# Recognizing a phosphopantetheine-binding protein with an antibody Fv

A surface that mixes apolar side chains, charged groups and exposed backbone poses a problem of fit: a partner must cover the apolar parts while satisfying the polar groups it buries. The target here, a phosphopantetheine-binding protein from Actinomycetes, offered such a surface across its helices and loops. Every structure and outcome described here was computed rather than measured.

Target sequence: MPTELSAGVLEERLAGMFAELLGLSEVGPEDDFFALGGHSLTAGRLIGRIRSELDVELSLLDFFDGPTVRELSVLLCAQRQPSD

Starting Fv: VH: EVQLVESGPALVKPTQTLTLTCSFSGFSLTSGVTYISWIRQPPGKALEWLALILYDQGDWYITYSSSLKTRLTISKDTSKSQVVLTMTNMDPVDTATYYCARPGTSGPFWIYQFALWGRGTLVTVSS VL: QPVLTQPPSASGTPGQRVTISCSGSSSNRRRYFVSWYQQVPGTAPKLLIYGNSNRPSGVPDRFSGSKSATSASLAISGLQSEDEADYYCAAAPIGDTEPFVFGGGTKLTVL

Co-folded model of the target and the binder:
């Protein structure tokens, strides 16, 4: 598969991860993970999924400072290298 | 009607183990993200958080006060609608009113608060 | 409770506005949610404010909460004699090993 994800695809992937971890049918890009029932255990699972599925090591502190799909998408785009 | 009721001994001798039960009704620990938490208050002193047991989508999560964790055990019996706290090696400084509490059920950040409290049970530790 | 400091006492006369502070040593990078509780002597605490500034149903709108990066405040406007009670803040610092910590409490006297 391509190693590069567009911002829209990344937001869609992250929204899916939020929805699964929170037990919701959908999550908007501005929805706060912790406002919707997220907690430390599910935040840790999210970070583990991002490492395994997107190959990015995300710090808990950075996630806690920007815990929406939109904010996380921006952070992950800044950390990724363009693909060939 | 949603209720929480604490029960246990009113008097415990030093070094004994305290067992407290939080009996709850009108809700289930397994419907949505929720928990039961234990908090105590020595007479005339501040509230002190002790422990909680949280359910989320088939997983159970338990946390304890870091200063008391070696003395505390929290467990649940969902068939009896009860949560039990055990505290070992009681000392007169542990004399307090013990409360169980649960979070809210709606609104943003609903799990980050103690929306409903039991009336509390006074436990006196004395020779 | 190493994190949250409240003044031990506060006072006001009926009709005044009183503010009770709750301050911690947390950095701006930590996210936490503050809740406030009223405790009339001999009774269990009652929730006044959650999620920093939200009022549960049944709590009068003269109670309000606010939060900055390192501190939170409970404001009581139009002070009434029945507001005489102890007030506690609690914080839920996300990512800590303890999910909740209480402040030391503030005894409010209505003169």
């Amino acid at each position: 598969m391509p190693t590069e994800l567009s911002a829209g695809v990344l937001e869609e992937r992250l929204a899916g991860m939020f929805a699964e971890l929170l037990g919701l049918s959908e999550v908007g890009p501005e929805d706060d993970f912790f406002a919707l029932g997220g907690h430390s255990l599910t935040a840790g699972r999210l970070i583990g999924r991002i490492r395994s599925e997107l190959d990015v090591e995300l710090s808990l502190l950075d996630f806690f400072d920007g815990p929406t799909v939109r904010e996380l998408s921006v952070l992950l785009c800044a950390q990724r290298q363009p693909s060939d | 009607e949603v209720q929480l009721v604490e029960s246990g001994p009113a008097l415990v001798k030093p070094t004994q183990t305290l067992t407290l039960t939080c009996s709850f009704s009108g809700f289930s620990l397994t419907s949505g993200v929720t928990y039961i938490s234990w908090i105590r208050q020595p007479p005339g002193k501040a509230l002190e958080w002790l422990a909680l047991i949280l359910y989320d989508q088939g997983d159970w999560y338990i946390t304890y006060s870091s200063s008391l964790k070696t003395r505390l055990t929290i467990s649940k019996d969902t068939s009896k609608s009860q949560v039990v706290l055990t505290m070992t090696n009681m000392d007169p400084v542990d004399t307090a009113t013990y409360y169980c509490a649960r979070p809210g059920t709606s609104g943003p950040f609903w799990i980050y608060q103690f929306a409903l409290w039991g009336r509390g049970t006074l436990v006196t530790v004395s020779s | 409770q190493p994190v949250l400091t409240q003044p031990p006492s506060a006072s006001g006369t009926p009709g005044q506005r009183v503010t009770i502070s709750c301050s911690g040593s947390s950095s701006n990078r930590r996210r936490y949610f503050v809740s406030w509780y009223q405790q009339v002597p001999g009774t269990a605490p009652k929730l006044l404010i959650y999620g920093n500034s939200n009022r549960p149903s049944g709590v009068p709108d003269r109670f309000s909460g606010s939060k900055s990066a390192t501190s939170a405040s409970l404001a009581i406007s139009g002070l009434q004699s029945e507001d005489e009670a102890d007030y506690y803040c609690a914080a839920a610092p996300i990512g800590d090993t303890e999910p909740f910590v209480f402040g030391g409490g503030t005894k409010l006297t209505v003169l």

Numbering is sequential along each chain. HC and LC mark the antibody's heavy and light chains, and residues without a prefix belong to the target. Each candidate was made from, and compared with, the best design so far, called the working design.

## 1. HC L54T and LC I94H

This variant was predicted to bind far worse. HC Leu54 in CDR-H2 had rested against His39, and LC Ile94 in CDR-L3 against Phe34 and Phe64. Both mutations put polar groups against aromatic rings, but the candidate gave no reliable pose, and their effects could not be separated.

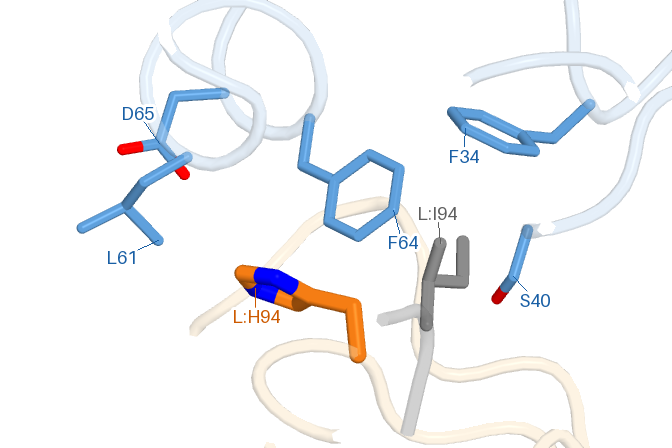
LC I94H near Phe34, Ser40 and Phe64, with the old side chain gray, the new one orange and target residues blue. The close-ups each come from a single predicted structure, whose polar contacts are dashed; the text counts only contacts that most of the models share.

## 2. LC N28I

The modelled binding was about as tight as the working design's. LC Asn28 in CDR-L1 had only grazed Asp65, and isoleucine made no lasting contact, so little appeared to depend on this position. The mutation was not kept.

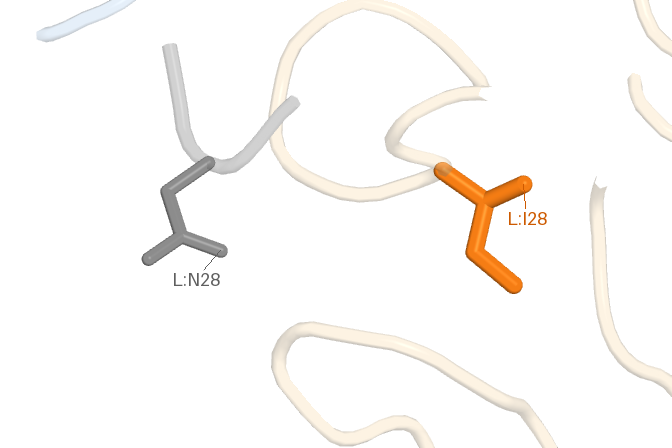
LC N28I, with the old binder laid onto the new pose and no target residue close enough to draw.

## 3. HC L54I

Against the working design, this candidate was expected to bind more weakly. Leucine had packed against His39, whereas isoleucine hardly reached it. The two are isomers, so the loss probably reflected shape: branching nearer the backbone seemed to suit the imidazole ring less well.

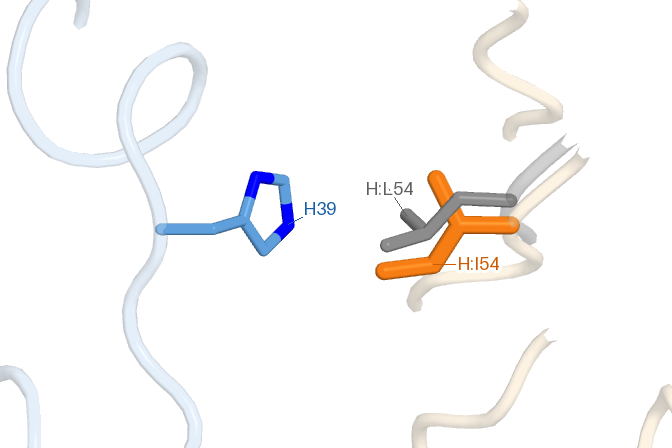
HC L54I beside His39.

## 4. HC F109W and LC F33W

Following these mutations, predicted binding was reduced. In CDR-H3, HC Trp109 retained phenylalanine's packing against Asp32, Phe34 and Ala35 and its backbone hydrogen bond with Ala35. In CDR-L1, LC Trp33 still met Phe34.

Elsewhere, LC Arg31 gained a salt bridge with Glu71, but HC Ile111 left His39 and HC Gln57 lost its hydrogen bond to the Gly23 backbone. One or both larger rings may have shifted the fit.

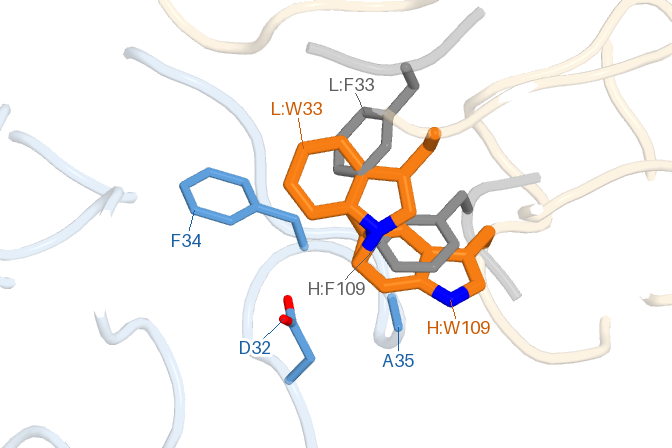
HC F109W and LC F33W with Asp32, Phe34 and Ala35.

## 5. LC N54Q

The computed consequence was essentially preserved binding. Neither amide at this CDR-L2 position held a contact with the target, and the working design stayed as it was.

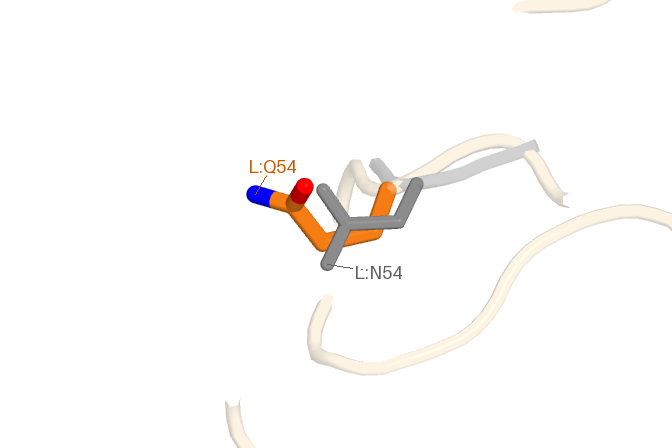
LC N54Q, with no target residue close enough to draw.

## 6. HC F109M

The methionine variant was predicted to bind far worse, and it could not be placed on the target with confidence. Methionine is hydrophobic but flexible, and it presumably could not replace the flat, rigid face that HC Phe109 had laid against Asp32, Phe34 and Ala35.

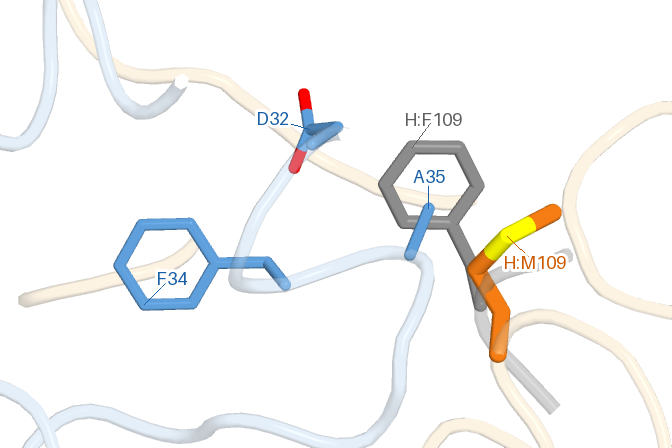
HC F109M with Asp32, Phe34 and Ala35.

## 7. LC R29V

In the model, this candidate bound less tightly than the working design. LC Arg29 in CDR-L1 had formed a salt bridge with Asp62, while the short, neutral valine made no stable contact. New packing between LC Arg31 and Leu61 apparently did not make up for the lost ion pair.

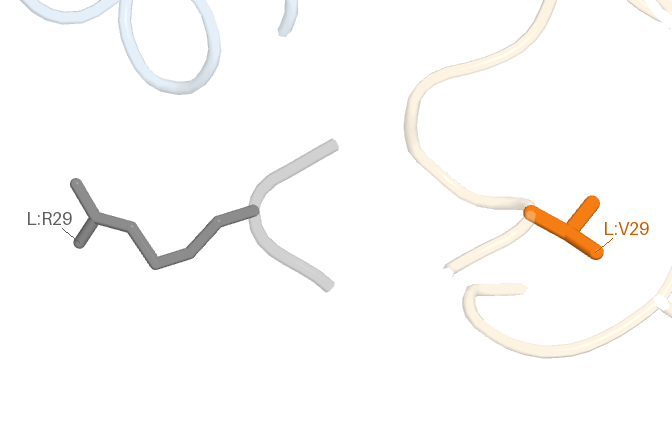
LC R29V, with the old binder laid onto the new pose and no target residue close enough to draw.

## 8. HC W60F and LC P93Y

Set against the working design, this variant was expected to bind more tightly, and both mutations were carried forward. Neither position, in CDR-H2 and CDR-L3 respectively, had a persistent target contact before or after. Packing was even lost between HC Ile111 and His39, LC Phe33 and Phe34, and LC Ile94 and Phe64.

The contacts therefore did not explain the gain. A change in loop conformation was possible, but neither mutation could be credited alone.

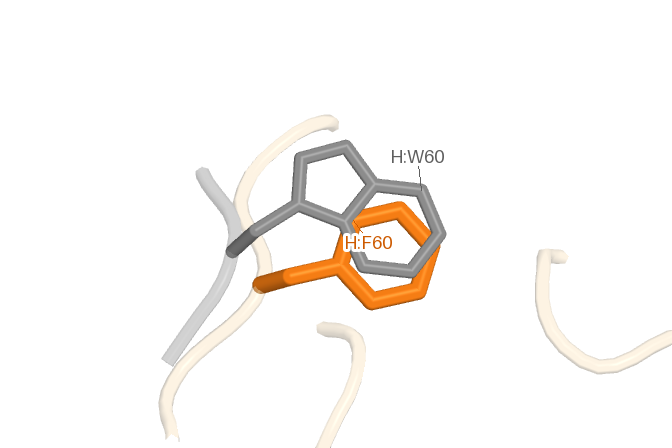
HC W60F, with no target residue close enough to draw.

## 9. HC Q57S and HC F109L

After these mutations, predicted binding was greatly reduced, and no dependable pose emerged. HC Gln57 in CDR-H2 had hydrogen-bonded to the backbone of Leu21 and Gly23, a reach that serine probably lacked. Leucine removed the ring that had covered Asp32, Phe34 and Ala35. Either change could have been responsible.

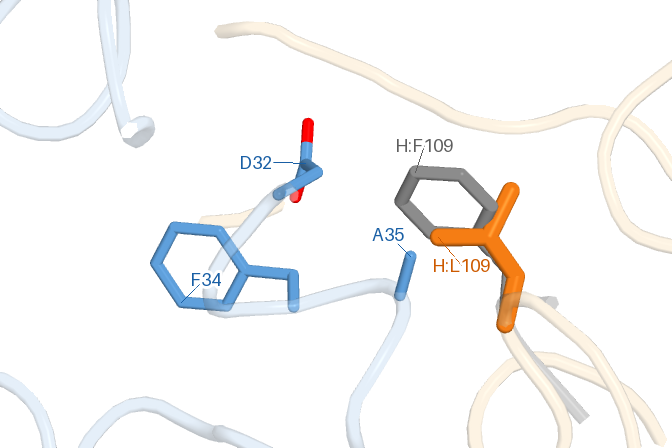
HC F109L with Asp32, Phe34 and Ala35.

## 10. HC F109G

The computed consequence was severely weakened binding. Glycine kept the backbone hydrogen bond with Ala35 but gave up all the side-chain packing, and HC Gln57 lost Gly23. LC Phe33 picked up Phe34 and Ala35, and LC Arg31 picked up Pro67, without compensating. The backbone bond alone was evidently insufficient, pointing again to the phenyl ring.

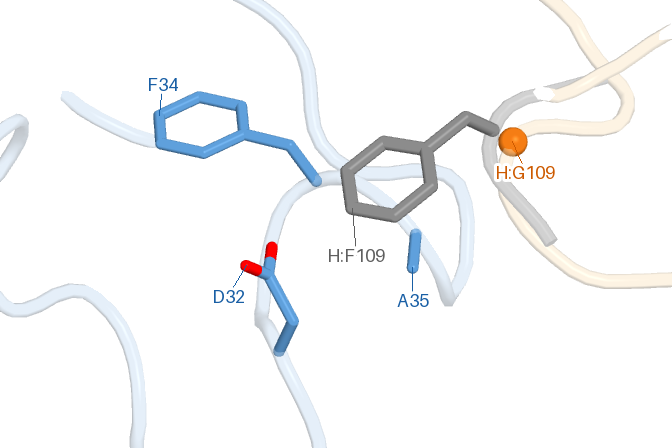
HC F109G with Asp32, Phe34 and Ala35.

## 11. LC I94P

The proline variant was predicted to bind better and became the working design. Like isoleucine, LC Pro94 packed against Phe34, so no new contact accounted for the improvement. Proline offers an apolar ring while restricting the backbone, and it may have held CDR-L3 in a shape suited to Phe34.

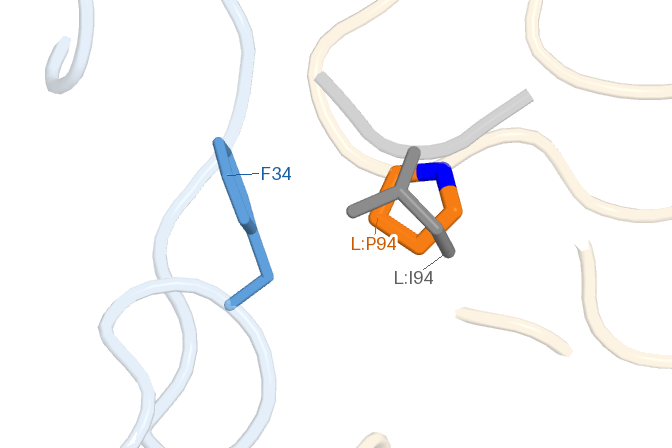
LC I94P beside Phe34.

## 12. HC P108L

The modelled binding was much less tight than the working design's. Both proline and leucine merely brushed Ala35. HC Ile111 regained His39, while HC Gln57 lost Gly23. With so little direct contact, the proline's likely role was to shape CDR-H3 immediately before HC Phe109.

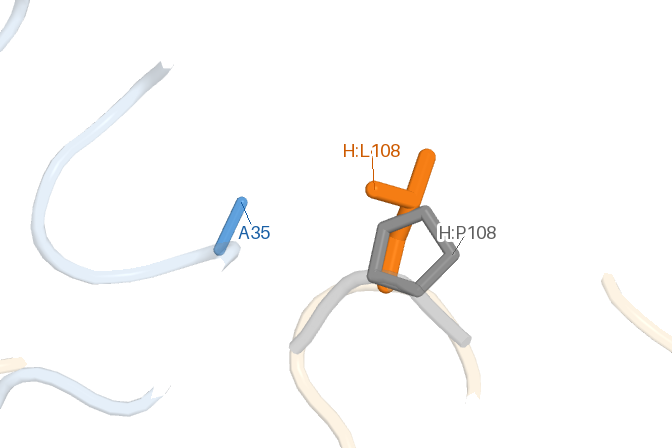
HC P108L beside Ala35.

## 13. HC Y61F and HC G107N

Compared with the working design, this candidate was expected to bind far more weakly. HC Tyr61 in CDR-H2 had hydrogen-bonded to Ser40 and packed against Leu41, whereas phenylalanine, lacking the hydroxyl, only skimmed Ser40. In CDR-H3, asparagine lost the glycine's faint contact with Ala35.

HC Phe109 also came away from Asp32 and Phe34, and HC Gln57 from Gly23. The missing hydroxyl, a distorted loop, or both may have been the cause.

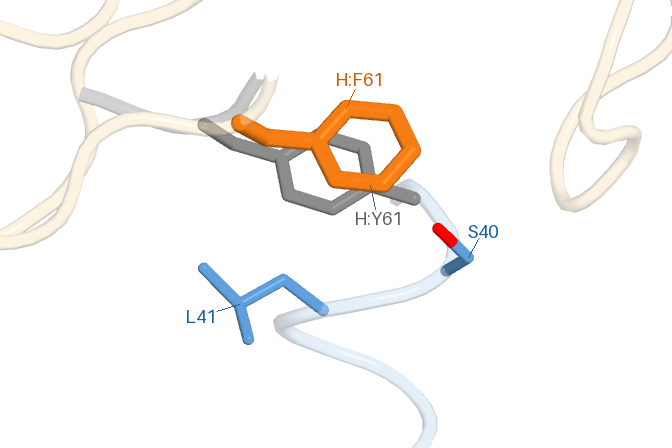
HC Y61F with Ser40 and Leu41.

## 14. HC W110S

Following this mutation, predicted binding fell sharply. The indole of HC Trp110 in CDR-H3 had covered Leu36 and Gly37, and serine engaged neither. Glycine leaves its backbone exposed, which plausibly suits a broad, flat ring.

HC Gln57 lost both its backbone partners, and HC Phe109 lost Asp32. A new salt bridge from HC Asp56 to Arg45, with added packing at Ser40 and His39, did not offset these losses.

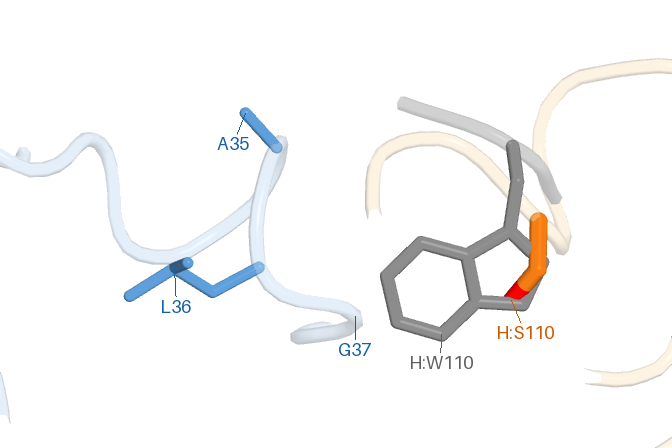
HC W110S with Ala35, Leu36 and Gly37.

## 15. HC D56H and LC G95T

The computed consequence was greatly weakened binding, with no trustworthy pose. HC Asp56 in CDR-H2 had both hydrogen-bonded to and packed against His39. LC Gly95 in CDR-L3 had lain just within reach of Phe34, His39, Ser40 and Phe64. Histidine may have spoiled the polar pairing, or threonine may have crowded a narrow space.

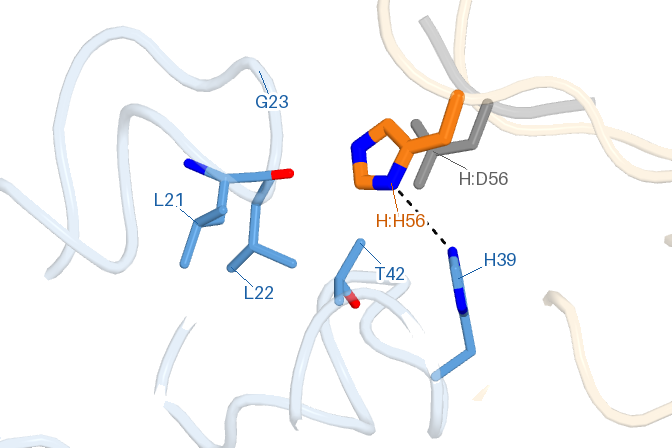
HC D56H with Leu21, Gly23, His39 and Thr42.

## 16. HC W110F and HC Y112H

This variant was predicted to bind far worse. HC Phe110 still covered Gly37 but no longer reached Leu36. Also in CDR-H3, HC His112 kept tyrosine's packing on Phe34 and hydrogen bond to the Gly38 backbone, and added a bond to the Phe34 backbone. LC Phe33 regained Phe34, while HC Gln57 lost Gly23.

The loss of Leu36 echoed the serine variant and suggested a need for the full indole, although histidine could also have contributed.

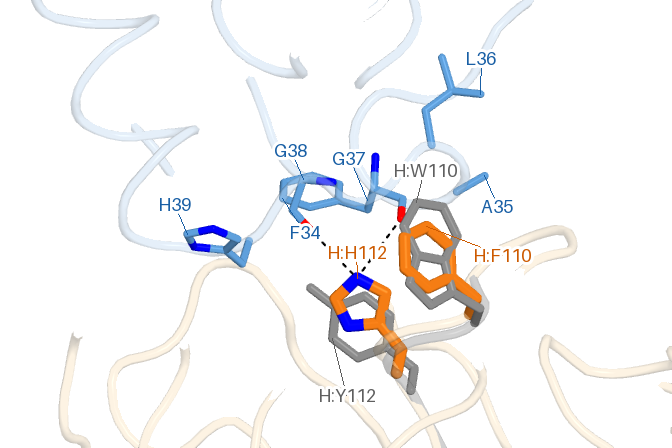
HC W110F and HC Y112H with Phe34, Leu36, Gly37 and Gly38.

## What the target asks of a binder

The best design overall was candidate 11, carrying HC W60F, LC P93Y and LC I94P. It was predicted to bind far better than the starting Fv, with moderate confidence in the modelled interface.

Final Fv: VH: EVQLVESGPALVKPTQTLTLTCSFSGFSLTSGVTYISWIRQPPGKALEWLALILYDQGDFYITYSSSLKTRLTISKDTSKSQVVLTMTNMDPVDTATYYCARPGTSGPFWIYQFALWGRGTLVTVSS VL: QPVLTQPPSASGTPGQRVTISCSGSSSNRRRYFVSWYQQVPGTAPKLLIYGNSNRPSGVPDRFSGSKSATSASLAISGLQSEDEADYYCAAAYPGDTEPFVFGGGTKLTVL

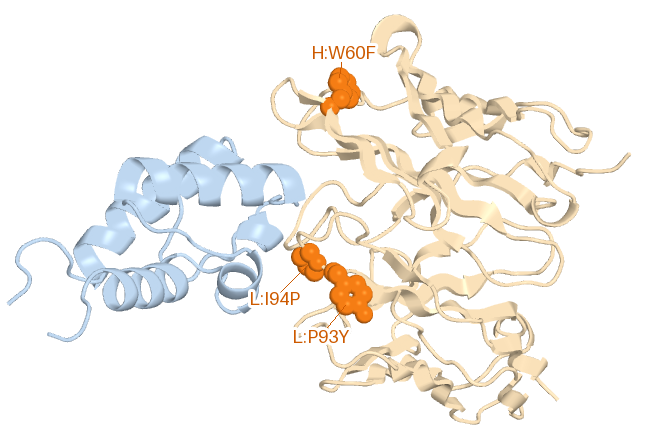
The final complex, with the target pale blue, the binder pale orange and side chains that differ from the start as orange spheres.

The predictions favored aromatic coverage of the stretch from Asp32 to Gly38: phenylalanine at HC 109 against Asp32, Phe34 and Ala35, and tryptophan at HC 110 over Leu36 and Gly37. HC Tyr112 and LC Pro94 completed the packing around Phe34. Proline was preferred at HC 108 as well as LC 94, probably for loop shape, and HC Phe60 and LC Tyr93 were favored as a pair.

CDR-H2 supplied most of the polar recognition. HC Asp56 paired with His39, against which leucine at HC 54 fitted better than isoleucine. HC Gln57 bonded to the Leu21 and Gly23 backbone, HC Asp59 to Arg45, and HC Tyr61 to Ser40, while LC Arg31 met Asp32. These polar residues were never mutated singly, so their individual worth remained uncertain. Arginine was preferred to valine at LC 29, though its salt bridge was not among the final contacts.

The predictions argued against shrinking the rings at HC 109 and 110, replacing HC Pro108, or disturbing the bond from HC Gln57 to Gly23, whose loss repeatedly accompanied weaker modelled binding. Contacts gained elsewhere did not rescue those candidates.